# Substitutions in a nanobody CDR3 against a MarR family regulator: what each one did

The residue that stands out at this site is an aspartate on a target helix, which the starting nanobody meets with both an arginine and a threonine. Around it lie small alanines, a short strand and a glutamine-rich loop. The target is a MarR family transcriptional regulator from Pseudomonadota, and the sequence may be a single domain of it.

Target: MLIHCKRAYEPAMADDGQRFLVDRLWPRGVSHERLQAQWLKEVAPSNELRQWFDHRAERWDEFRQRYWRELAAQPRSLAPLRDALAAGPVTLVYGARDTGHNQAVALRDYLLAHPRRAA

Starting nanobody: QVQLVESGGGLVQAGGSLRLSCAASGRTFSKIGMGWFRQAPGKEREIVGAININGDSTYYADSVRGRVTISRDYAQNTVYLQMNSLKPEDTAVYYCAAAWGVFRPSRARETIYDYWGQGTQVTVSS

The predicted pose of the binder on its target:
Amino acid sequence: MLIHCKRAYEPAMADDGQRFLVDRLWPRGVSHERLQAQWLKEVAPSNELRQWFDHRAERWDEFRQRYWRELAAQPRSLAPLRDALAAGPVTLVYGARDTGHNQAVALRDYLLAHPRRAA
Amino acid sequence: QVQLVESGGGLVQAGGSLRLSCAASGRTFSKIGMGWFRQAPGKEREIVGAININGDSTYYADSVRGRVTISRDYAQNTVYLQMNSLKPEDTAVYYCAAAWGVFRPSRARETIYDYWGQGTQVTVSS
């Protein structure tokens, strides 16, 4: 299961596989044609959690725990990502400048820790 | 945004052939994989086949295998579904759909397709 995280402002590449925007807000200044990603607004952190986190790296551990609870409460919202992973690599696209402490990284870790069980 | 327009549907006798077209808008055609789906009255929409970005990998559902061919024309931004040996059970509305990026067509489920056409009716008379 191959999941990448990539900033929305970096070029889309074939090795990205299928691309999904996992922000609640669309990246400023990026057209749909440039982004080349399906927008999965419903998997993004709630506005409350995003505003509380406010890109503060010292809040990362609590942000992850709270975001993981949000994801667990809405498991059907993950269906496009889980279906795409069955068909190839996936890239989670995000806008934040911090490449290590953002919702795409937390979502990737969630999906790796909670894979769809094979029949 | 990607806009998809299907054409080429109509009435055809069993055993006949029909070619459906799906024209894609803009400069995005080379960045999308394409699928064909159909929905008969009272049934769930089902995949007919799919083709990747490069056109070098295809998938066909068992119900149509050997009777259909998907191809791409990058100069005209169009994907075709050639259907031969048509049967009354092929009667349905046919939809084209698009997804960004690279994926294996044989593993792709409906949920990965972001853009959909309005559909074109195919009716196969006995």

Numbering simply counts along each chain, so it is not a standard antibody scheme. The structures here are computed, and so are the rankings: they express how good an interface is predicted to be, and no experiment supports them.

In the starting model, the binder's long CDR3 does most of the work. R109 forms a salt bridge with target D83, and T111 hydrogen bonds to it. I112 lies against Q18, D83 and A84, F103 against Q18 and A87, and W100 against Q36 and A37. Outside CDR3, Q1 and T28 reach H32 and E33.

Each variant below is compared with the working design of that moment, and replaces it only if it ranks higher.

## I112V/D114Y

Both substitutions are in CDR3. I112 packed against target Q18, D83 and A84, while D114 rested on Q38. The variant ranked far lower, and the working design stayed. The model gave no reliable placement for either new side chain. One possible reason is size: valine is shorter than isoleucine, and tyrosine is much bulkier than aspartate.

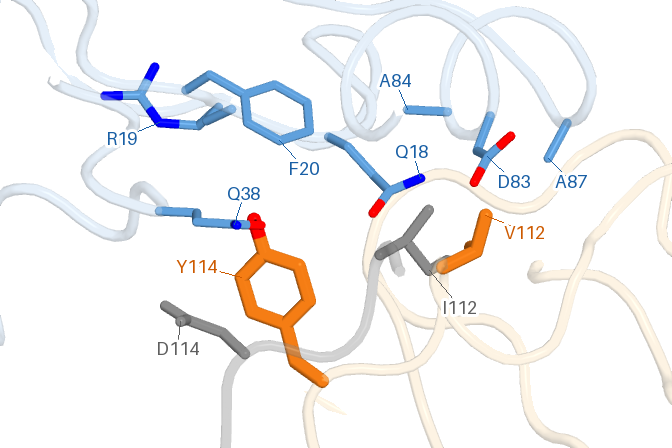
I112V and D114Y near target Q18, Q38, D83 and A84, with old side chains in gray, new ones in orange and target residues in blue. Here and below, any dashes link polar atoms that lie close in one sampled model; some don't hold up in repeat predictions, and the text doesn't count them.

## V102A/R107V

V102 touched target A14 and paired backbone to backbone with G17. Further along CDR3, R107 used its side chain to hydrogen bond to the backbone of A86, and also covered A86 and A87. This pair ranked far lower and was not kept. No dependable pose came out, so the new contacts are unknown. Valine at 107 cannot make the arginine's side-chain hydrogen bond, which probably hurt.

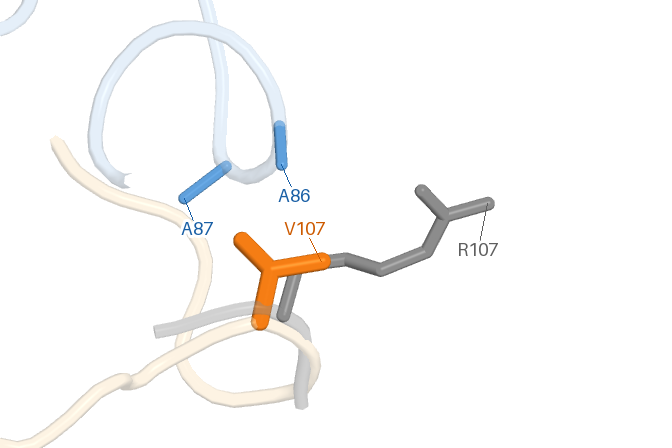
R107V beside target A86 and A87, laid onto the earlier design's pose.

## W100R/F103W

W100 packed on target Q36 and A37, and F103 on Q18 and A87. With both changed, the variant fell far below the working design, which carried on unchanged. Neither new residue was placed with confidence. Arginine gives up the broad aromatic surface of tryptophan, a plausible part of the loss, though the larger ring at 103 may have mattered as much.

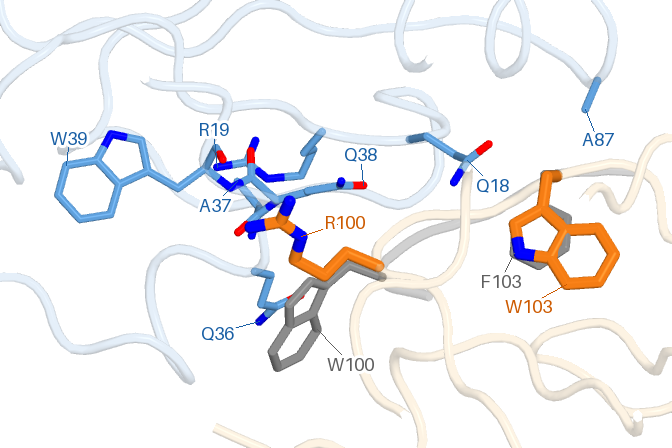
W100R and F103W near target Q18, Q36, A37 and A87, laid onto the earlier design's pose.

## F103Y/I112V

This variant put tyrosine at 103, where phenylalanine met target Q18 and A87, and valine at 112, where isoleucine met Q18, D83 and A84. Far lower again, so the working design held. The prediction offered no trustworthy contacts for either residue. Both changes are small on paper, which suggests that this part of the interface tolerates little alteration.

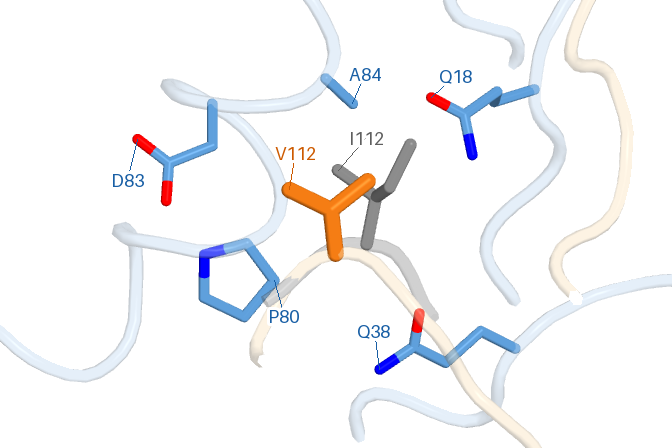
I112V near target Q18, P80, D83 and A84, laid onto the earlier design's pose.

## R107K/I112A

R107 held the backbone of target A86 through its side chain and packed on A86 and A87; I112 filled the space by Q18, D83 and A84. The variant ranked far lower and was dropped. Its pose was too uncertain to read contacts from. Alanine removes most of isoleucine's greasy bulk, a likely cost. Lysine keeps the positive charge, so charge alone did not rescue the pair.

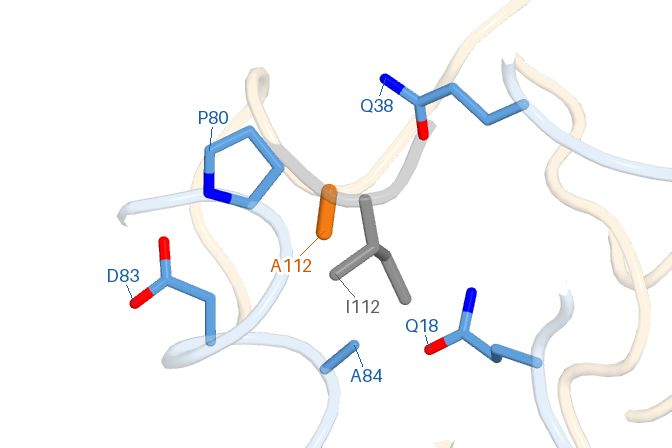
I112A near target Q18, P80, D83 and A84, laid onto the earlier design's pose.

## F103Y/A108V

F103 sat against target Q18 and A87, and A108 only grazed A87. The result was a far lower rank, leaving the working design in place. Once more, the model did not settle on a credible pose. Tyrosine's added hydroxyl is polar and may suit the neighborhood of A87 poorly, but the extra bulk of valine at 108 cannot be ruled out.

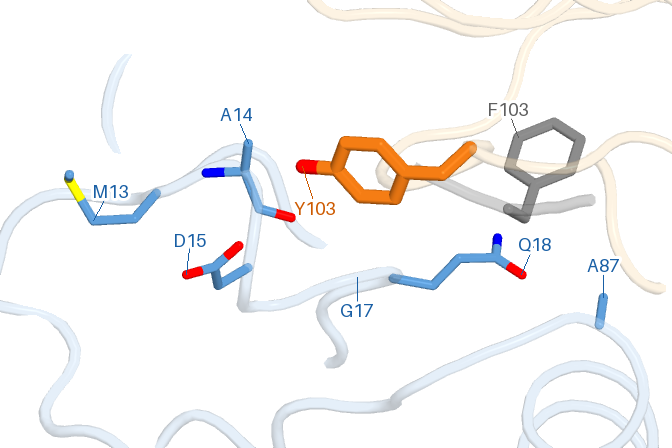
F103Y near target A14, G17, Q18 and A87, laid onto the earlier design's pose.

## T28V/Y115G

T28, in CDR1, packed on target E33. Y115, near the end of CDR3, made only slight contact with H32. This variant ranked higher and became the working design. V28 still packed on E33, and G115 had no steady contact. Nearby, the binder's R27 gained a salt bridge with E33, while F103 lost its contact with A87. That new pairing of opposite charges may have helped, but the two substitutions cannot be separated.

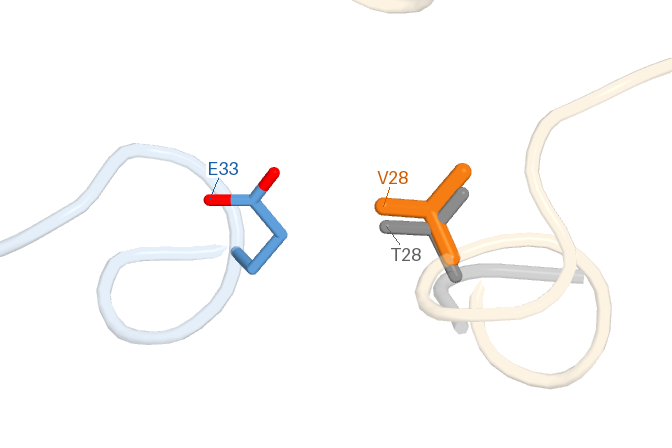
T28V beside target E33.

## V102H/F103I

V102 touched target A14 and shared a backbone pairing with G17; its neighbor F103 now packed on Q18 alone. The variant ranked far lower, so the working design remained. Here the contacts could be read: H102 still met A14 but without the G17 pairing, I103 stayed on Q18, and I112 gained a backbone hydrogen bond to Q18. The lost pairing may have contributed, yet these contacts do not explain so large a drop.

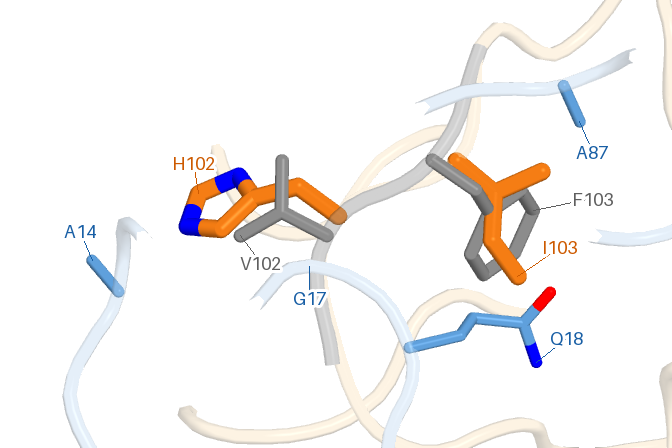
V102H and F103I near target A14, G17, Q18 and A87.

## R27Y/R104K

R27, in CDR1, packed on target E33 and formed the salt bridge with it. R104, in CDR3, paired backbone to backbone with A87. The variant ranked higher, and it was carried forward. Y27 had no steady target contact, K104 kept the pairing with A87, and I112 gained a backbone hydrogen bond to Q38. The R27 salt bridge was apparently dispensable in this context. Lysine's fit at 104 is unsurprising, since the recorded pairing there uses the backbone.

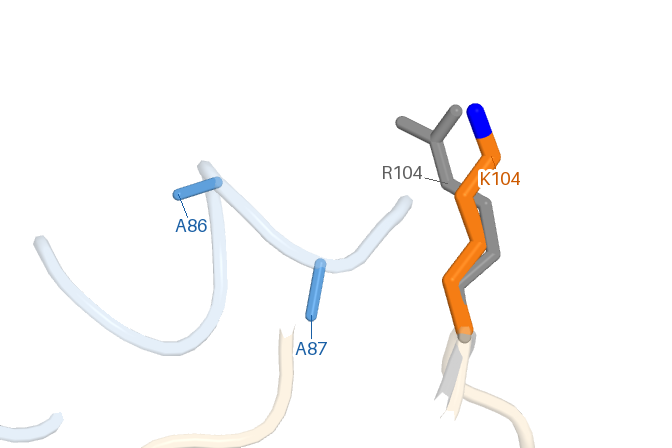
R104K beside target A86 and A87.

## F103V/R107K

F103 packed on target Q18, and R107 bonded through its side chain to the backbone of A86 while covering A86 and A87. Together the substitutions ranked far lower, and the working design was kept. There was no believable pose to inspect. Valine lacks both the ring and the reach of phenylalanine, a probable weakness, although the lysine may share the blame.

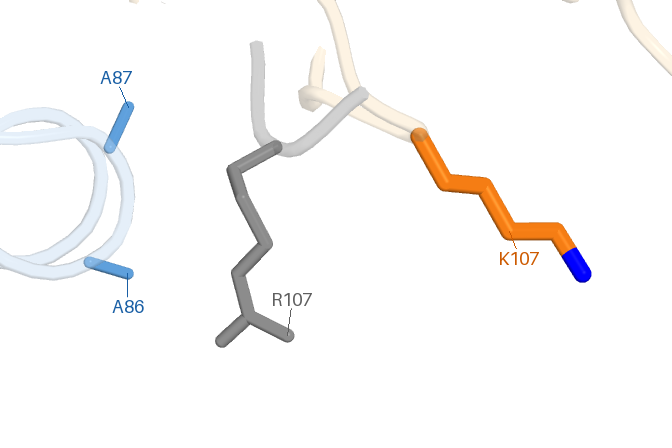
R107K beside target A86 and A87, laid onto the earlier design's pose.

## A99T/Y113K

These two CDR3 residues sat at the margins: A99 made slight contact with target Q18, and Y113 with Q38. Even so, the variant ranked far lower and was not adopted. The model could not place the new side chains securely. The old contacts were too thin to explain the size of the fall, so its cause stays open.

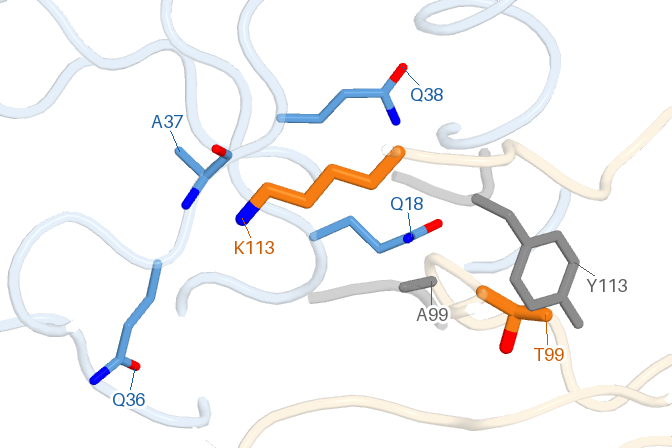
Y113K and A99T near target Q18, Q36, A37 and Q38, laid onto the earlier design's pose.

## W100I/R107Y

W100 packed on target Q36 and A37, and its backbone now hydrogen bonded to Q18. R107 still held the A86 backbone and lay over A86 and A87. With both replaced, the rank was far lower, and the working design stood. No firm pose emerged. Isoleucine is greasy but has no aromatic face, which hints that hydrophobicity alone is not enough at 100.

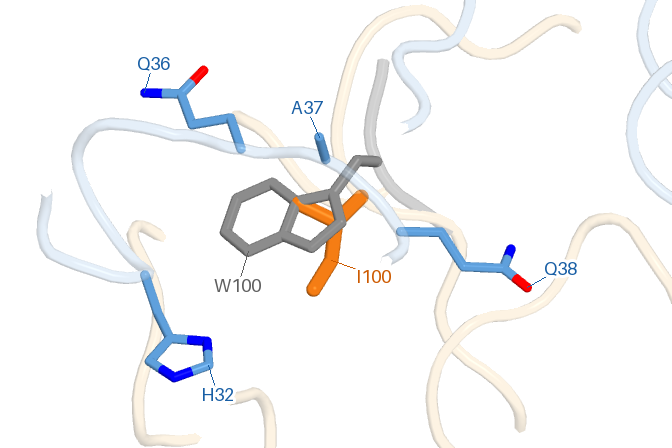
W100I near target H32, Q36, A37 and Q38, laid onto the earlier design's pose.

## V102F/I112L

V102 met target A14 and paired with the G17 backbone. I112 packed on Q18, D83 and A84, with its backbone bonded to Q38. The variant ranked far lower and went no further. Its contacts could not be assigned with confidence. Phenylalanine is much larger than valine and may have crowded the space by A14; leucine, equal in size to isoleucine but branched differently, is a second suspect.

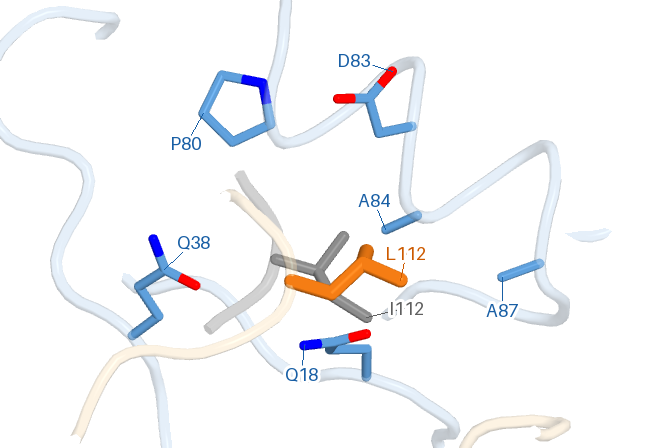
I112L near target Q18, Q38, P80, D83 and A84.

## V28Y/D114Q

V28 in CDR1 packed on target E33, and D114 in CDR3 on Q38. This variant ranked far lower, and the working design was retained. Neither new residue had a dependable position. Glutamine is polar like aspartate but uncharged, so the missing negative charge may matter; the bulkier tyrosine at 28 could equally be responsible.

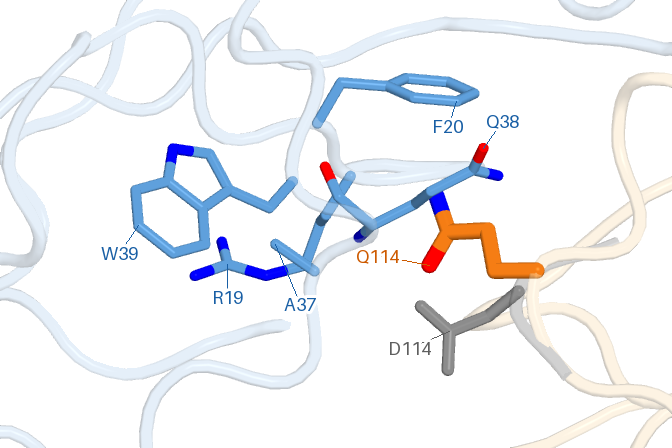
D114Q near target R19, A37, Q38 and W39, laid onto the earlier design's pose.

## T111R/I112F

T111 hydrogen bonded to target D83 and touched P80. Beside it, I112 packed on Q18, D83 and A84, with its backbone bonded to Q38. The rank came out far lower, so nothing changed in the working design. The pose was again unreliable. Both newcomers are larger than the residues they replaced, and crowding is a reasonable guess.

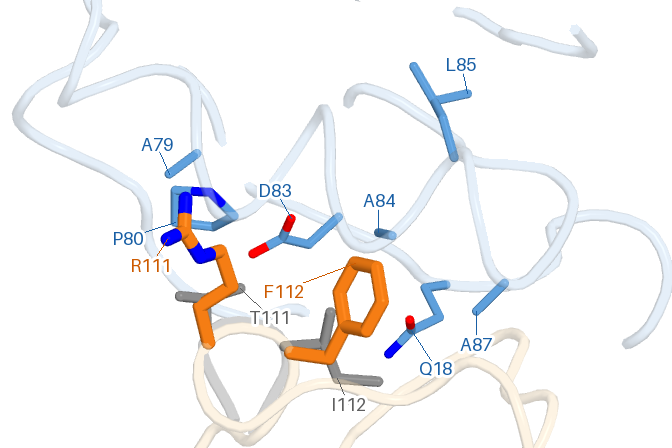
I112F and T111R near target Q18, P80, D83 and A84, laid onto the earlier design's pose.

## F103V/I112Q

F103 packed on target Q18, and I112 on Q18, D83 and A84, with the backbone bond to Q38. The variant ranked far lower and was set aside. No contacts could be trusted. Glutamine puts a polar group where isoleucine had offered a greasy one, a likely mismatch beside A84, with the loss of the ring at 103 as a possible second cost.

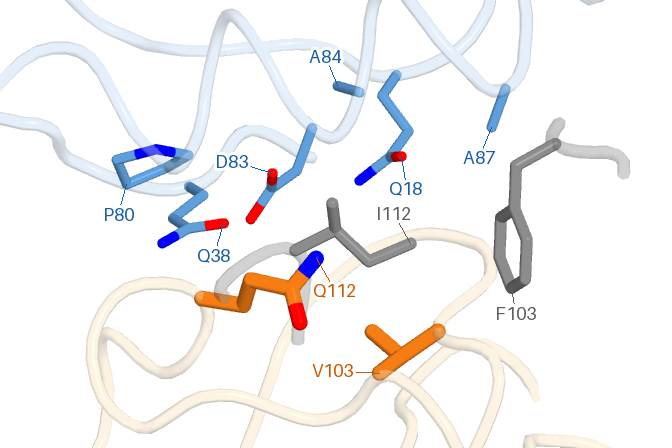
I112Q and F103V near target Q18, Q38, P80, D83 and A84.

## G101M/D114R

G101 made slight contact with target G17, and D114 packed on Q38. The variant ranked far lower, and the working design stayed. This time the pose itself shifted. M101 packed on D15, G17 and P89, and R114 stayed on Q38. The binder's K31 formed a salt bridge with D15 and touched A14, but left Q36. W100 also moved from Q36 to A14, and V28 lost E33. Methionine's bulk in place of glycine may have pushed the loop aside; new contacts did not make up for it.

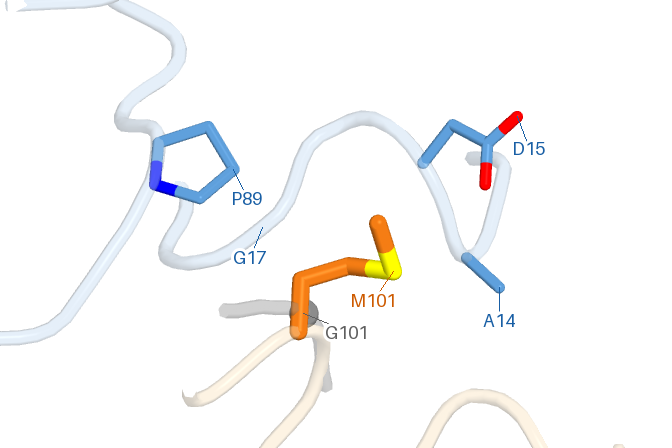
G101M near target A14, D15, G17 and P89, with the old binder laid onto the new pose.

## The final design

The best design overall is the one carrying T28V/Y115G and R27Y/R104K. It ranked far higher than the starting nanobody, with a confidently predicted interface.

Final design: QVQLVESGGGLVQAGGSLRLSCAASGYVFSKIGMGWFRQAPGKEREIVGAININGDSTYYADSVRGRVTISRDYAQNTVYLQMNSLKPEDTAVYYCAAAWGVFKPSRARETIYDGWGQGTQVTVSS

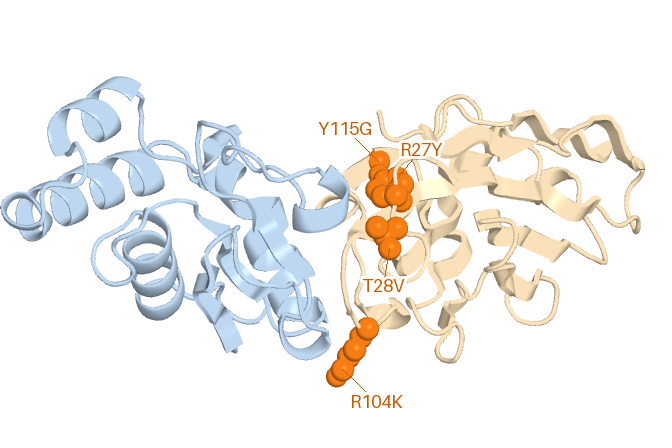
The whole final complex, with the target in pale blue, the binder in pale orange and the side chains that differ from the start as orange spheres.

## What this target wants from a binder

The predictions favor leaving the core of CDR3 alone. Every substitution there came with a partner, so these lessons describe patterns, not isolated effects.

Position 112 favors isoleucine against target Q18, D83 and A84: shorter, larger, polar and differently branched replacements all appeared in variants that ranked far lower. Position 103 favors phenylalanine on Q18; tyrosine, tryptophan, isoleucine and valine fared no better. At 100, keep the broad aromatic tryptophan by Q36 and A37. At 102, keep a small, greasy valine by A14, since alanine, histidine and phenylalanine all coincided with large drops.

Position 107 favors arginine, whose side chain holds the A86 backbone; lysine's charge did not substitute for it. Around D83, keep T111 and the positively charged R109, which was never varied. An acid at 114 also looks preferable, as tyrosine, glutamine and arginine all accompanied losses. Avoid bulk at G101, with the caveat that it was tested only once.

The room for change lay at the edges. Valine at 28 suits E33, while tyrosine there came with a large drop. Tyrosine at 27, lysine at 104 and glycine at 115 were all accepted in the variants that ranked higher. A new contact is not a gain in itself: one salt bridge was given up in a variant that ranked higher, and another appeared in one that ranked far lower.